Substitutions in a minibinder against a Bacteroidota helix-turn-helix domain protein

The target was a helix-turn-helix domain protein from Bacteroidota.

Target sequence: MDNFGSRLKTLRTKQGLLMRQVAAAADVDTSMISKFENGDRLPTRRQIEKLALILNVTEQELLIQAYSEKIASDLIKEPLAEEIVELALKKLQLKK

Starting minibinder sequence: SNNRRFNLEVQGVKIRTVEDALNFDAIVGDALEAKGIISPELESIERQLEEALSNDASEAEVQKIIERFRRFLERRGIDYASLQ

Predicted structure:
């Protein structure tokens, strides 16, 4: 599994869909689909809902992929990243 | 992006950026699809364009694909302005 953008492209091309067809279904310009697929932009939660429907995957899968990529991107240069993520997970488990 | 990468034109529509090319494709493809017009030839041209733009293809390569698009429109008598 590479990244969110490559996952989107794989899902789209496996179904034989063009970027413009996904764009129309997600109510965005085709250039925005291109930006999602090349990693220049992450979609909003609302856009992920529409993408999941047209790409025939769960919204949960796309949300996990997009948010994990954003978190990793924010922490990639942080030497303490793994420790931070480990503690964050423990905090989530205690609160829920 | 708004970076000019091309100096291309079809039926008076200037195609200068990747965004211009994708928008041109969307206007033609979405309009014909909405009219129920299914064309494997157009789909082939569109897939070629998407692949070329995704791989940062040269202006010369994109020009050849845009020329295929232009010839498609000409052969079918499709006026781009009428699709909007």
């Amino acid at each position: 599994m590479d990244n969110f953008g490559s996952r989107l492209k794989t899902l789209r091309t496996k179904q034989g869909l063009l970027m413009r067809q996904v764009a129309a279904a997600a109510d965005v310009d085709t250039s925005m689909i291109s930006k999602f697929e090349n990693g220049d932009r992450l979609p909003t939660r609302r856009q992920i809902e529409k993408l999941a429907l047209i790409l025939n995957v769960t919204e949960q899968e796309l949300l996990i992929q997009a948010y994990s990529e954003k978190i990793a991107s924010d922490l990639i240069k942080e030497p303490l990243a793994e420790e931070i993520v480990e503690l964050a997970l423990k905090k989530l488990q205690l609160k829920k | 992006s708004n970076n000019r990468r091309f100096n291309l034109e079809v039926q008076g529509v200037k195609i200068r950026t990747v965004e211009d090319a994708l928008n041109f494709d969307a206007i033609v493809g979405d309009a014909l699809e909405a009219k129920g017009i299914i064309s494997p030839e157009l789909e082939s041209i569109e897939r070629q364009l998407e692949e070329a733009l995704s791989n940062d293809a040269s202006e010369a390569e994109v020009q050849k694909i845009i020329e295929r698009f232009r010839r498609f429109l000409e052969r079918r008598g499709i006026d781009y302005a009428s699709l909007q």

All structures and effects on binding described here were predicted by computer, and none was measured.

The first candidate carried L22I/E33D. In the starting binder, L22 rested against target T30 and S31, while E33 formed a salt bridge with target R20 and a hydrogen bond with target Q21. The modelled interaction got weaker. I22 kept the leucine's contacts and added target M19, and the shorter D33 held R20 but no longer bonded to Q21. Binder E46 also stopped packing against R20. Either substitution could have been responsible, and neither was kept.

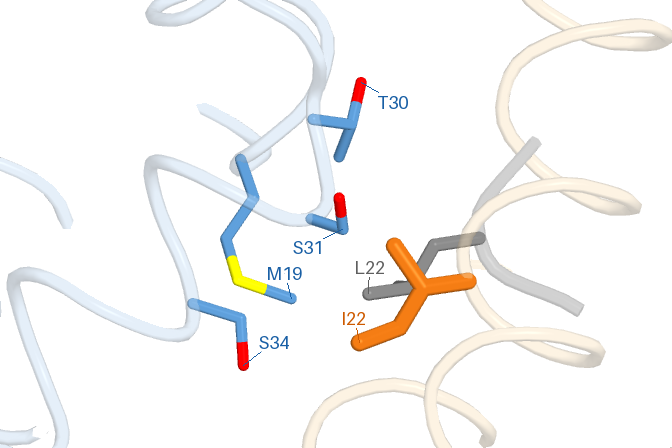
L22I beside target M19, T30, S31 and S34, with the old side chain in gray, the new one in orange and the target's residues in blue. Throughout, dashed lines are the polar contacts of just the one model drawn; a bond that most other predictions lack is treated as absent in the text.

Next came E19W/S54W. Binder E19 lay against target S31, close to the like charge of target D29, and binder S54 only grazed target K9 and M19. By the model, this candidate was far less likely to bind. W19 contacted target S31, S34 and K35, and W54 contacted target K9, E37 and N38. However, binder L22 lost target S31, and binder G29 lost its backbone hydrogen bond to target R20. The bulky rings may have made their contacts at the expense of the existing fit, and the starting design was retained.

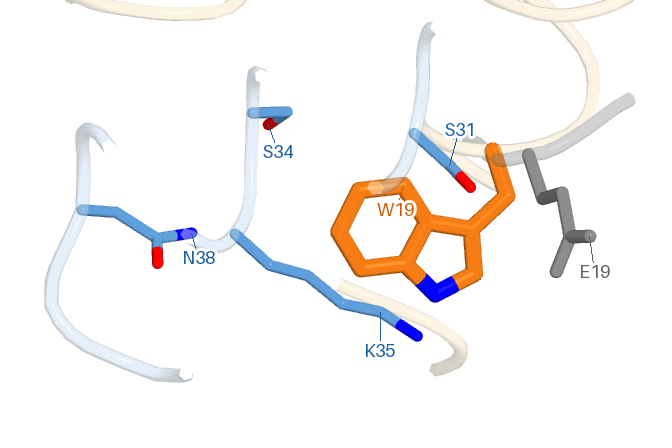
E19W with target S31, S34, K35 and N38.

E46L changed a glutamate on the binder's second helix that lay against target L18 and R20 and formed a salt bridge with the arginine. The substitution was predicted to be very harmful and was dropped. The binder could no longer be placed on the target with confidence. Leucine offers a nonpolar surface but no charge, which suggested that the salt bridge mattered.

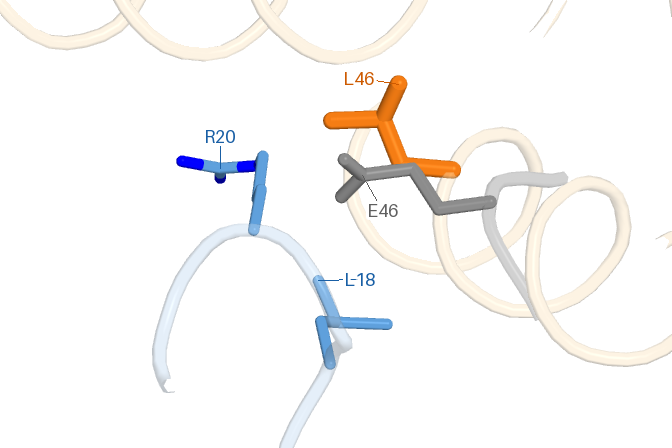
E46L with target L18 and R20.

E33A/R47D altered both helices. Binder E33 had bonded to target R20 and Q21, while binder R47 had touched target G16 and L18 and donated a hydrogen bond to the G16 backbone. The pair was predicted to weaken binding greatly, so the starting design stood. With no reliable bound arrangement, there were no new contacts to show which substitution was at fault.

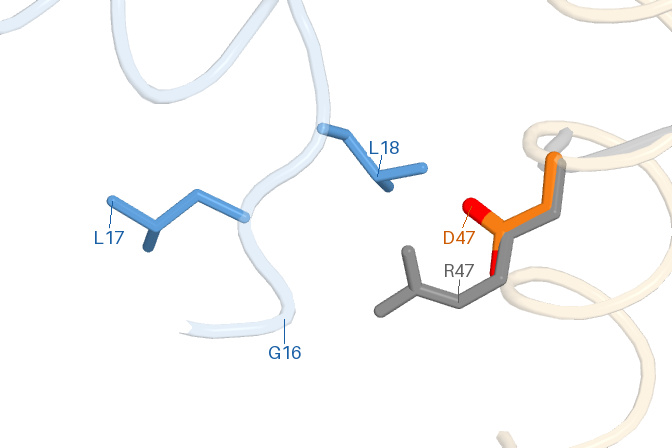
R47D laid onto the earlier design's pose, near target G16, L17 and L18.

E33A was then made alone, removing the side chain that reached target R20 and Q21. It was predicted to be harmless, though it brought no gain and was not kept. A33 made only marginal contact with R20. This salt bridge therefore seemed dispensable, and the previous loss pointed to R47D, alone or in combination. An aspartate there may have been unfavorable among the binder's nearby acids, E46 and E50.

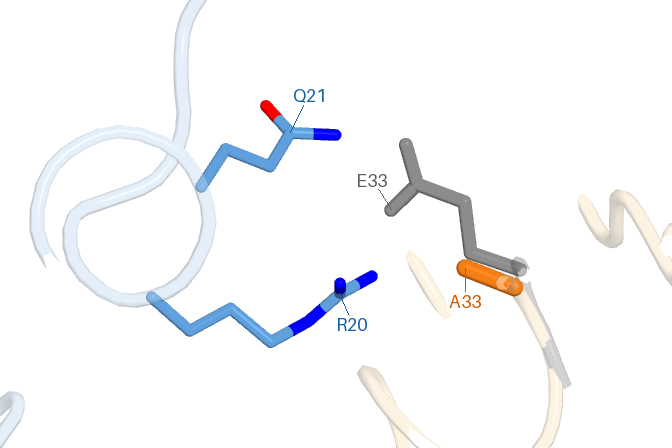
E33A with target R20 and Q21.

R47Q put a neutral amide in place of the binder arginine that contacted target G16 and L18. The modelled interaction stayed about as strong, and the best design so far was unchanged. Q47 merely brushed L18. Binder E50 gained a hydrogen bond to the backbone of target R20, while binder G29 lost its bond to that residue. Position 47 apparently needed neither a positive charge nor the bond to G16.

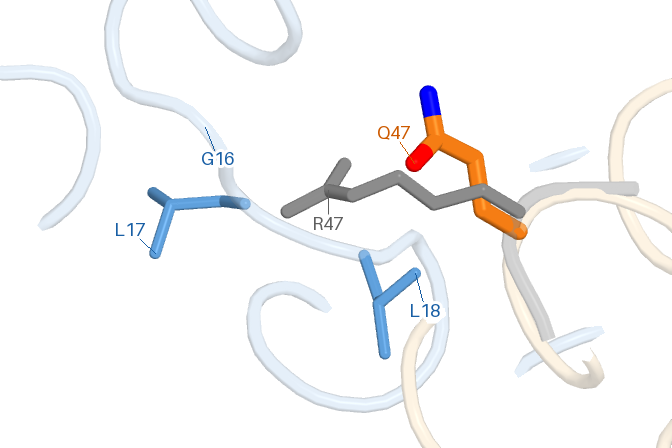
R47Q with target G16, L17 and L18.

The next candidate carried only L22I, at the binder leucine lying on target T30 and S31. It was less likely to bind, by the model, and was set aside. I22 touched the same residues, and new hydrogen bonds joined binder E19 to target S31 and binder S54 to target K9, so the contacts did not explain the loss. Isoleucine branches close to the backbone and may have suited this helical site less well. This substitution could also have accounted for the first candidate's result.

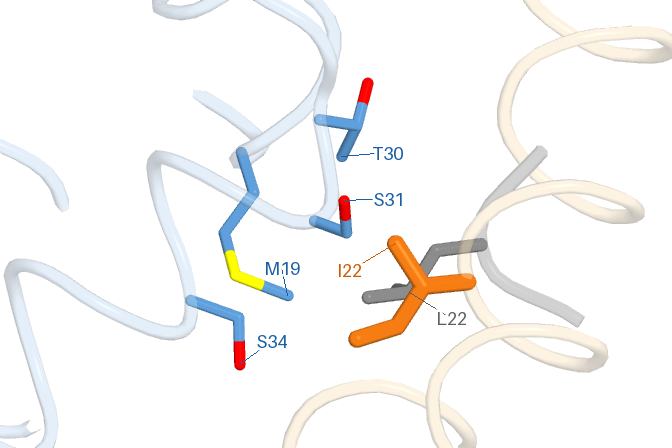
L22I with target M19, T30, S31 and S34.

E46Y placed an aromatic ring where the binder's glutamate had touched target L18 and paired with target R20. Predicted binding weakened sharply, and the glutamate stayed. The model found no dependable placement for the binder. Tyrosine can pack and form hydrogen bonds, but like leucine it lacks the negative charge that R20 seemed to require here.

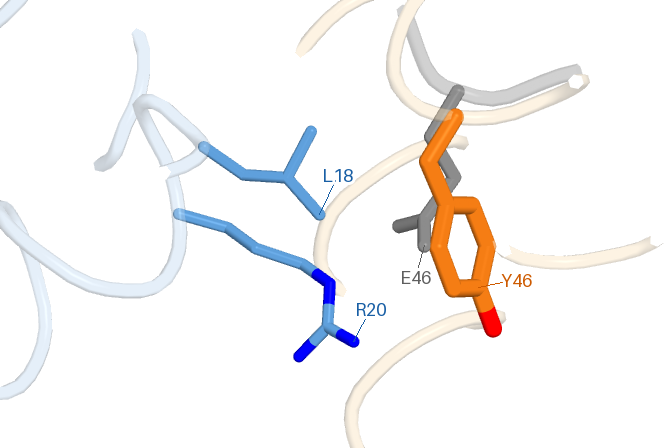
E46Y with target L18 and R20.

D30N converted another salt-bridge partner of target R20, on the binder's first helix, into its neutral amide. This was predicted to strengthen binding, and the candidate became the best design so far. N30 held R20 through a hydrogen bond. That exchange did not by itself explain the gain. One possibility was that binder E33 and E46 already balanced the arginine's charge, so that an amide eased repulsion among the acids while preserving a polar contact.

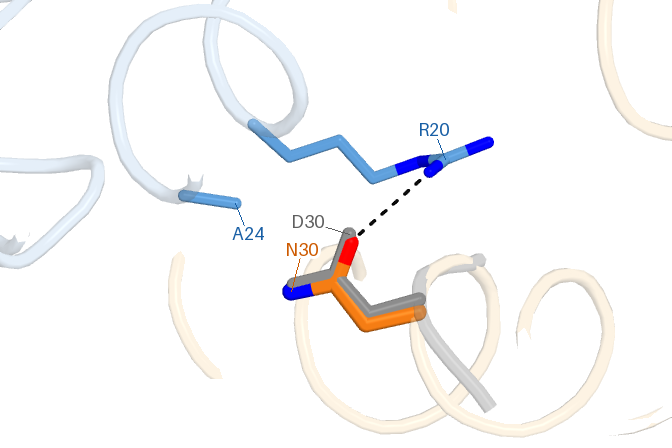
D30N with target R20 and A24.

G29A/E46R was made on the D30N design, in which binder G29 only skimmed target R20 and binder E46 still engaged target L18 and R20. The model made this candidate much less likely to bind, and it was discarded. No trustworthy complex emerged. An arginine at position 46 would be expected to repel R20, although a contribution from G29A could not be excluded.

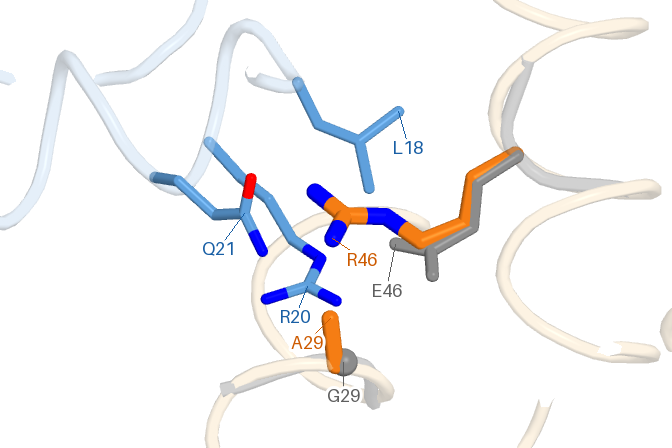
G29A/E46R laid onto the earlier design's pose, near target L18, R20 and Q21.

L22K/E33Q replaced the binder leucine on target T30 and S31 and a binder glutamate paired with target R20. The modelled interaction got much weaker, and neither substitution was carried forward. K22 touched S31 but not T30, Q33 hydrogen-bonded to R20, and binder E46 lost its packing against that arginine. Since alanine had been tolerated at position 33, suspicion fell on the charged, flexible lysine as a poor packing residue, though it was not tried alone.

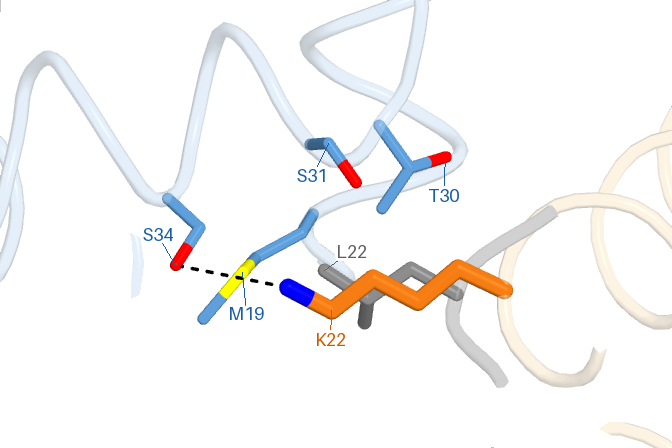
L22K with target M19, T30, S31 and S34.

G29D/E46M changed the binder glycine at the edge of target R20 and the glutamate that contacted target L18 and R20. Together they were predicted to be very harmful, leaving the D30N design in place. The bound position was too uncertain to read contacts from. If the lost charge at position 46 was the cause, an acid at binder position 29 did not make up for it.

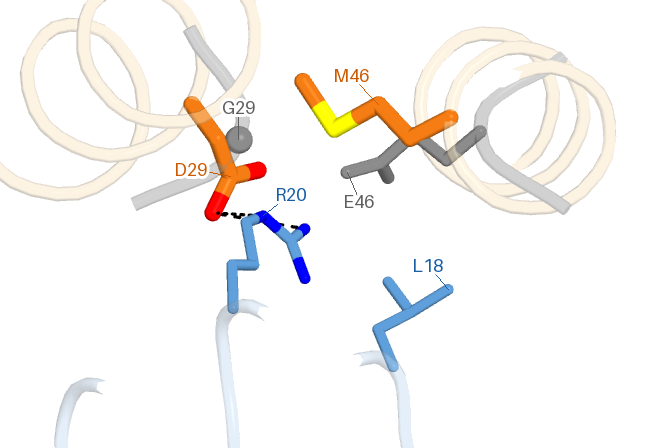
G29D/E46M with target L18 and R20.

E19K/G29P reversed the charge of binder E19, which touched target S31 near target D29, and put proline at the glycine that grazed target R20. The candidate was about as likely to bind as before, by the model, and was not adopted. K19 kept the S31 contact without the like-charge pairing. Binder A26, P29 and N30 all packed against R20, and binder E50 bonded to its backbone. These apparent gains may have been offset by the cost of a proline within a helix.

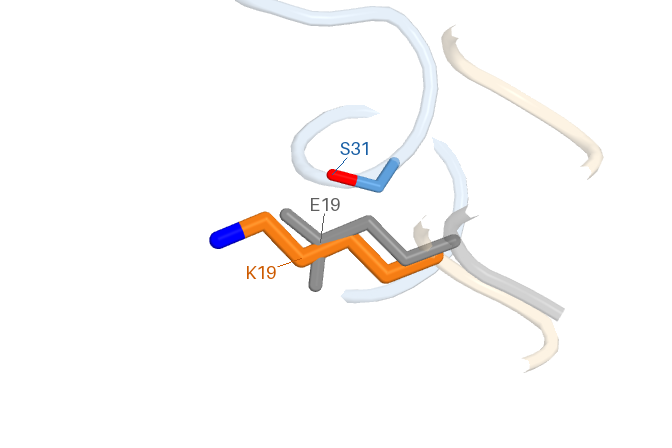
E19K with target S31.

D79K reversed a charge in a binder loop that had no consistent contact with the target. It was predicted to leave binding essentially unchanged and was not kept. K79 found no lasting partner either, probably because the position lay outside the interface.

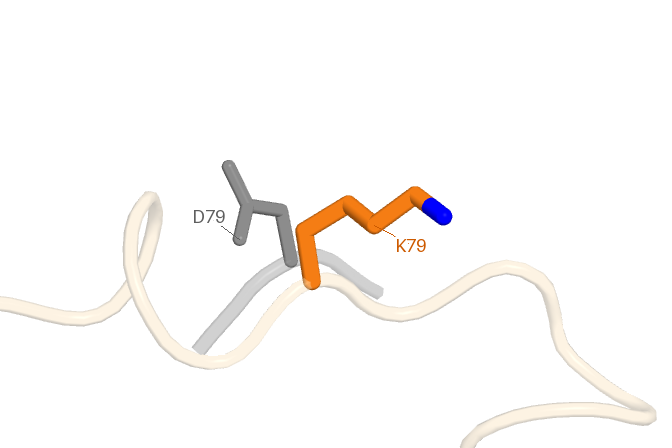
D79K, with no target residue close enough to be drawn.

L22Y/D25E enlarged two residues on the binder's first helix: L22, which lay on target T30 and S31, and D25, which scarcely reached target R20. The modelled interaction got stronger, and both substitutions joined D30N in the best design so far. Y22 spread over target M19, T30, S31 and S34 and hydrogen-bonded to S34, while the longer E25 settled against R20. Binder E50 gained a bond to the R20 backbone but lost its salt bridge with target R12, and binder E19 came off S31. The greater reach of both side chains probably filled the interface better, but their shares could not be separated.

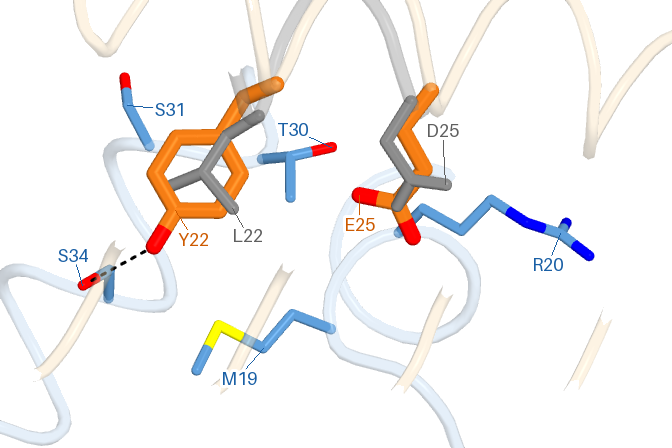
L22Y/D25E with target M19, R20, T30, S31 and S34.

On that design, N30L/E46Y replaced the binder asparagine hydrogen-bonded to target R20 and the glutamate that paired with R20 and touched target L18. The pair was predicted to weaken binding severely and was rejected. L30 hardly met the arginine, and Y46 lay against L18 and R20 without a salt bridge. Binder E25 formed one with R20 instead, which evidently did not compensate. Given the earlier result for E46Y alone, the tyrosine was a likely cause, and the effect of N30L remained unknown.

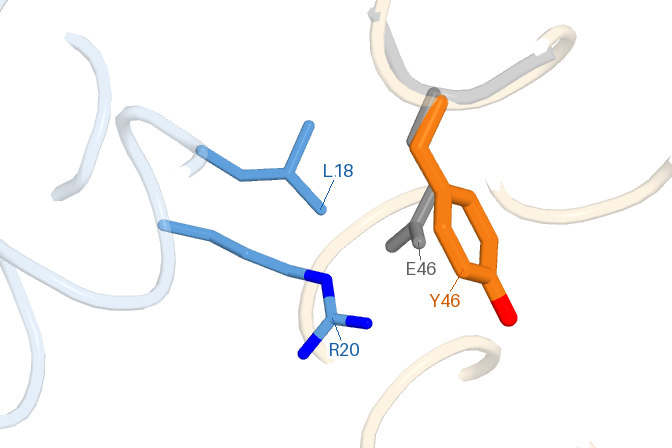
E46Y beside target L18 and R20.

E25S/E50A shortened two binder glutamates. E25 had leaned on target R20, while E50 had lain across target L18 and M19 and hydrogen-bonded to the backbone of M19 and R20. By the model, binding became far less likely, and both glutamates were retained. No convincing bound structure was obtained. Alanine's side chain cannot accept hydrogen bonds, so the loss of E50 as a backbone anchor was a plausible reason, though E25S may have contributed.

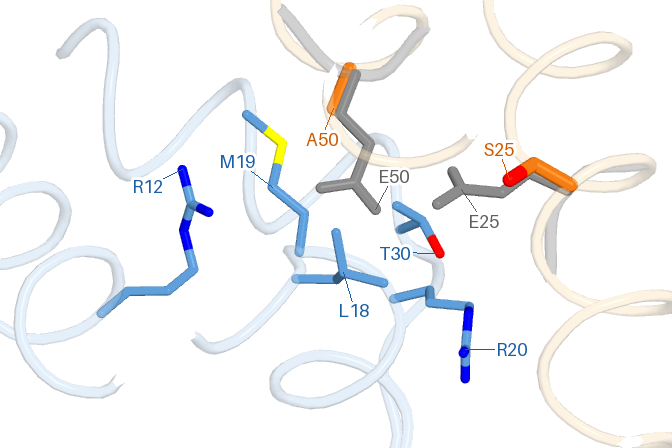
E25S/E50A laid onto the earlier design's pose, near target R12, L18, M19, R20 and T30.

The best design overall carried L22Y/D25E/D30N. Its interface was modelled with confidence, and it was predicted to be far more likely to bind than the starting design.

Final sequence: SNNRRFNLEVQGVKIRTVEDAYNFEAIVGNALEAKGIISPELESIERQLEEALSNDASEAEVQKIIERFRRFLERRGIDYASLQ

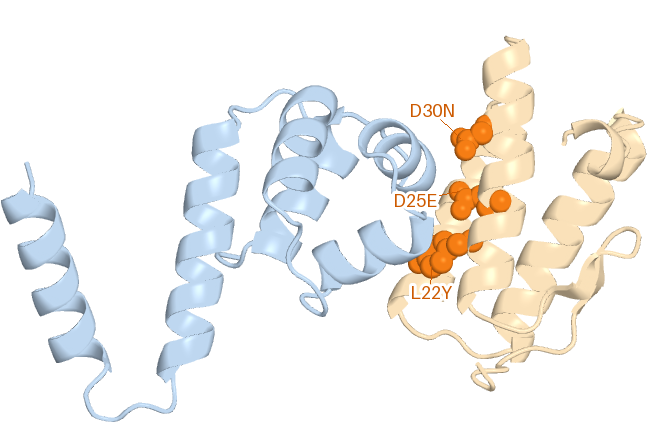
The whole final complex, with the target in pale blue, the binder in pale orange and the side chains of L22Y/D25E/D30N as orange spheres.

The predictions favored a binder that surrounded target R20 and covered the neighboring L18 and M19. The clearest preference was for glutamate at binder position 46, combining packing with a salt bridge: every candidate with leucine, tyrosine, methionine or arginine there fared far worse. Glutamate at binder position 50, gripping the target backbone, also appeared worth keeping, although it was changed only in a pair. Not every partner of R20 needed a charge, as neutral asparagine was preferred to aspartate at binder position 30.

On the binder's first helix, the predictions also favored tyrosine at position 22, covering target M19, T30, S31 and S34, together with glutamate at position 25 to reach R20. Binder positions 33 and 47 were more forgiving, accepting alanine and glutamine respectively, and reversing the charge at loop position 79 made little difference. Besides any replacement of E46, the predictions argued against isoleucine at position 22 and, on the weaker evidence of paired substitutions, against lysine at 22, aspartate at 47 and tryptophans at 19 and 54.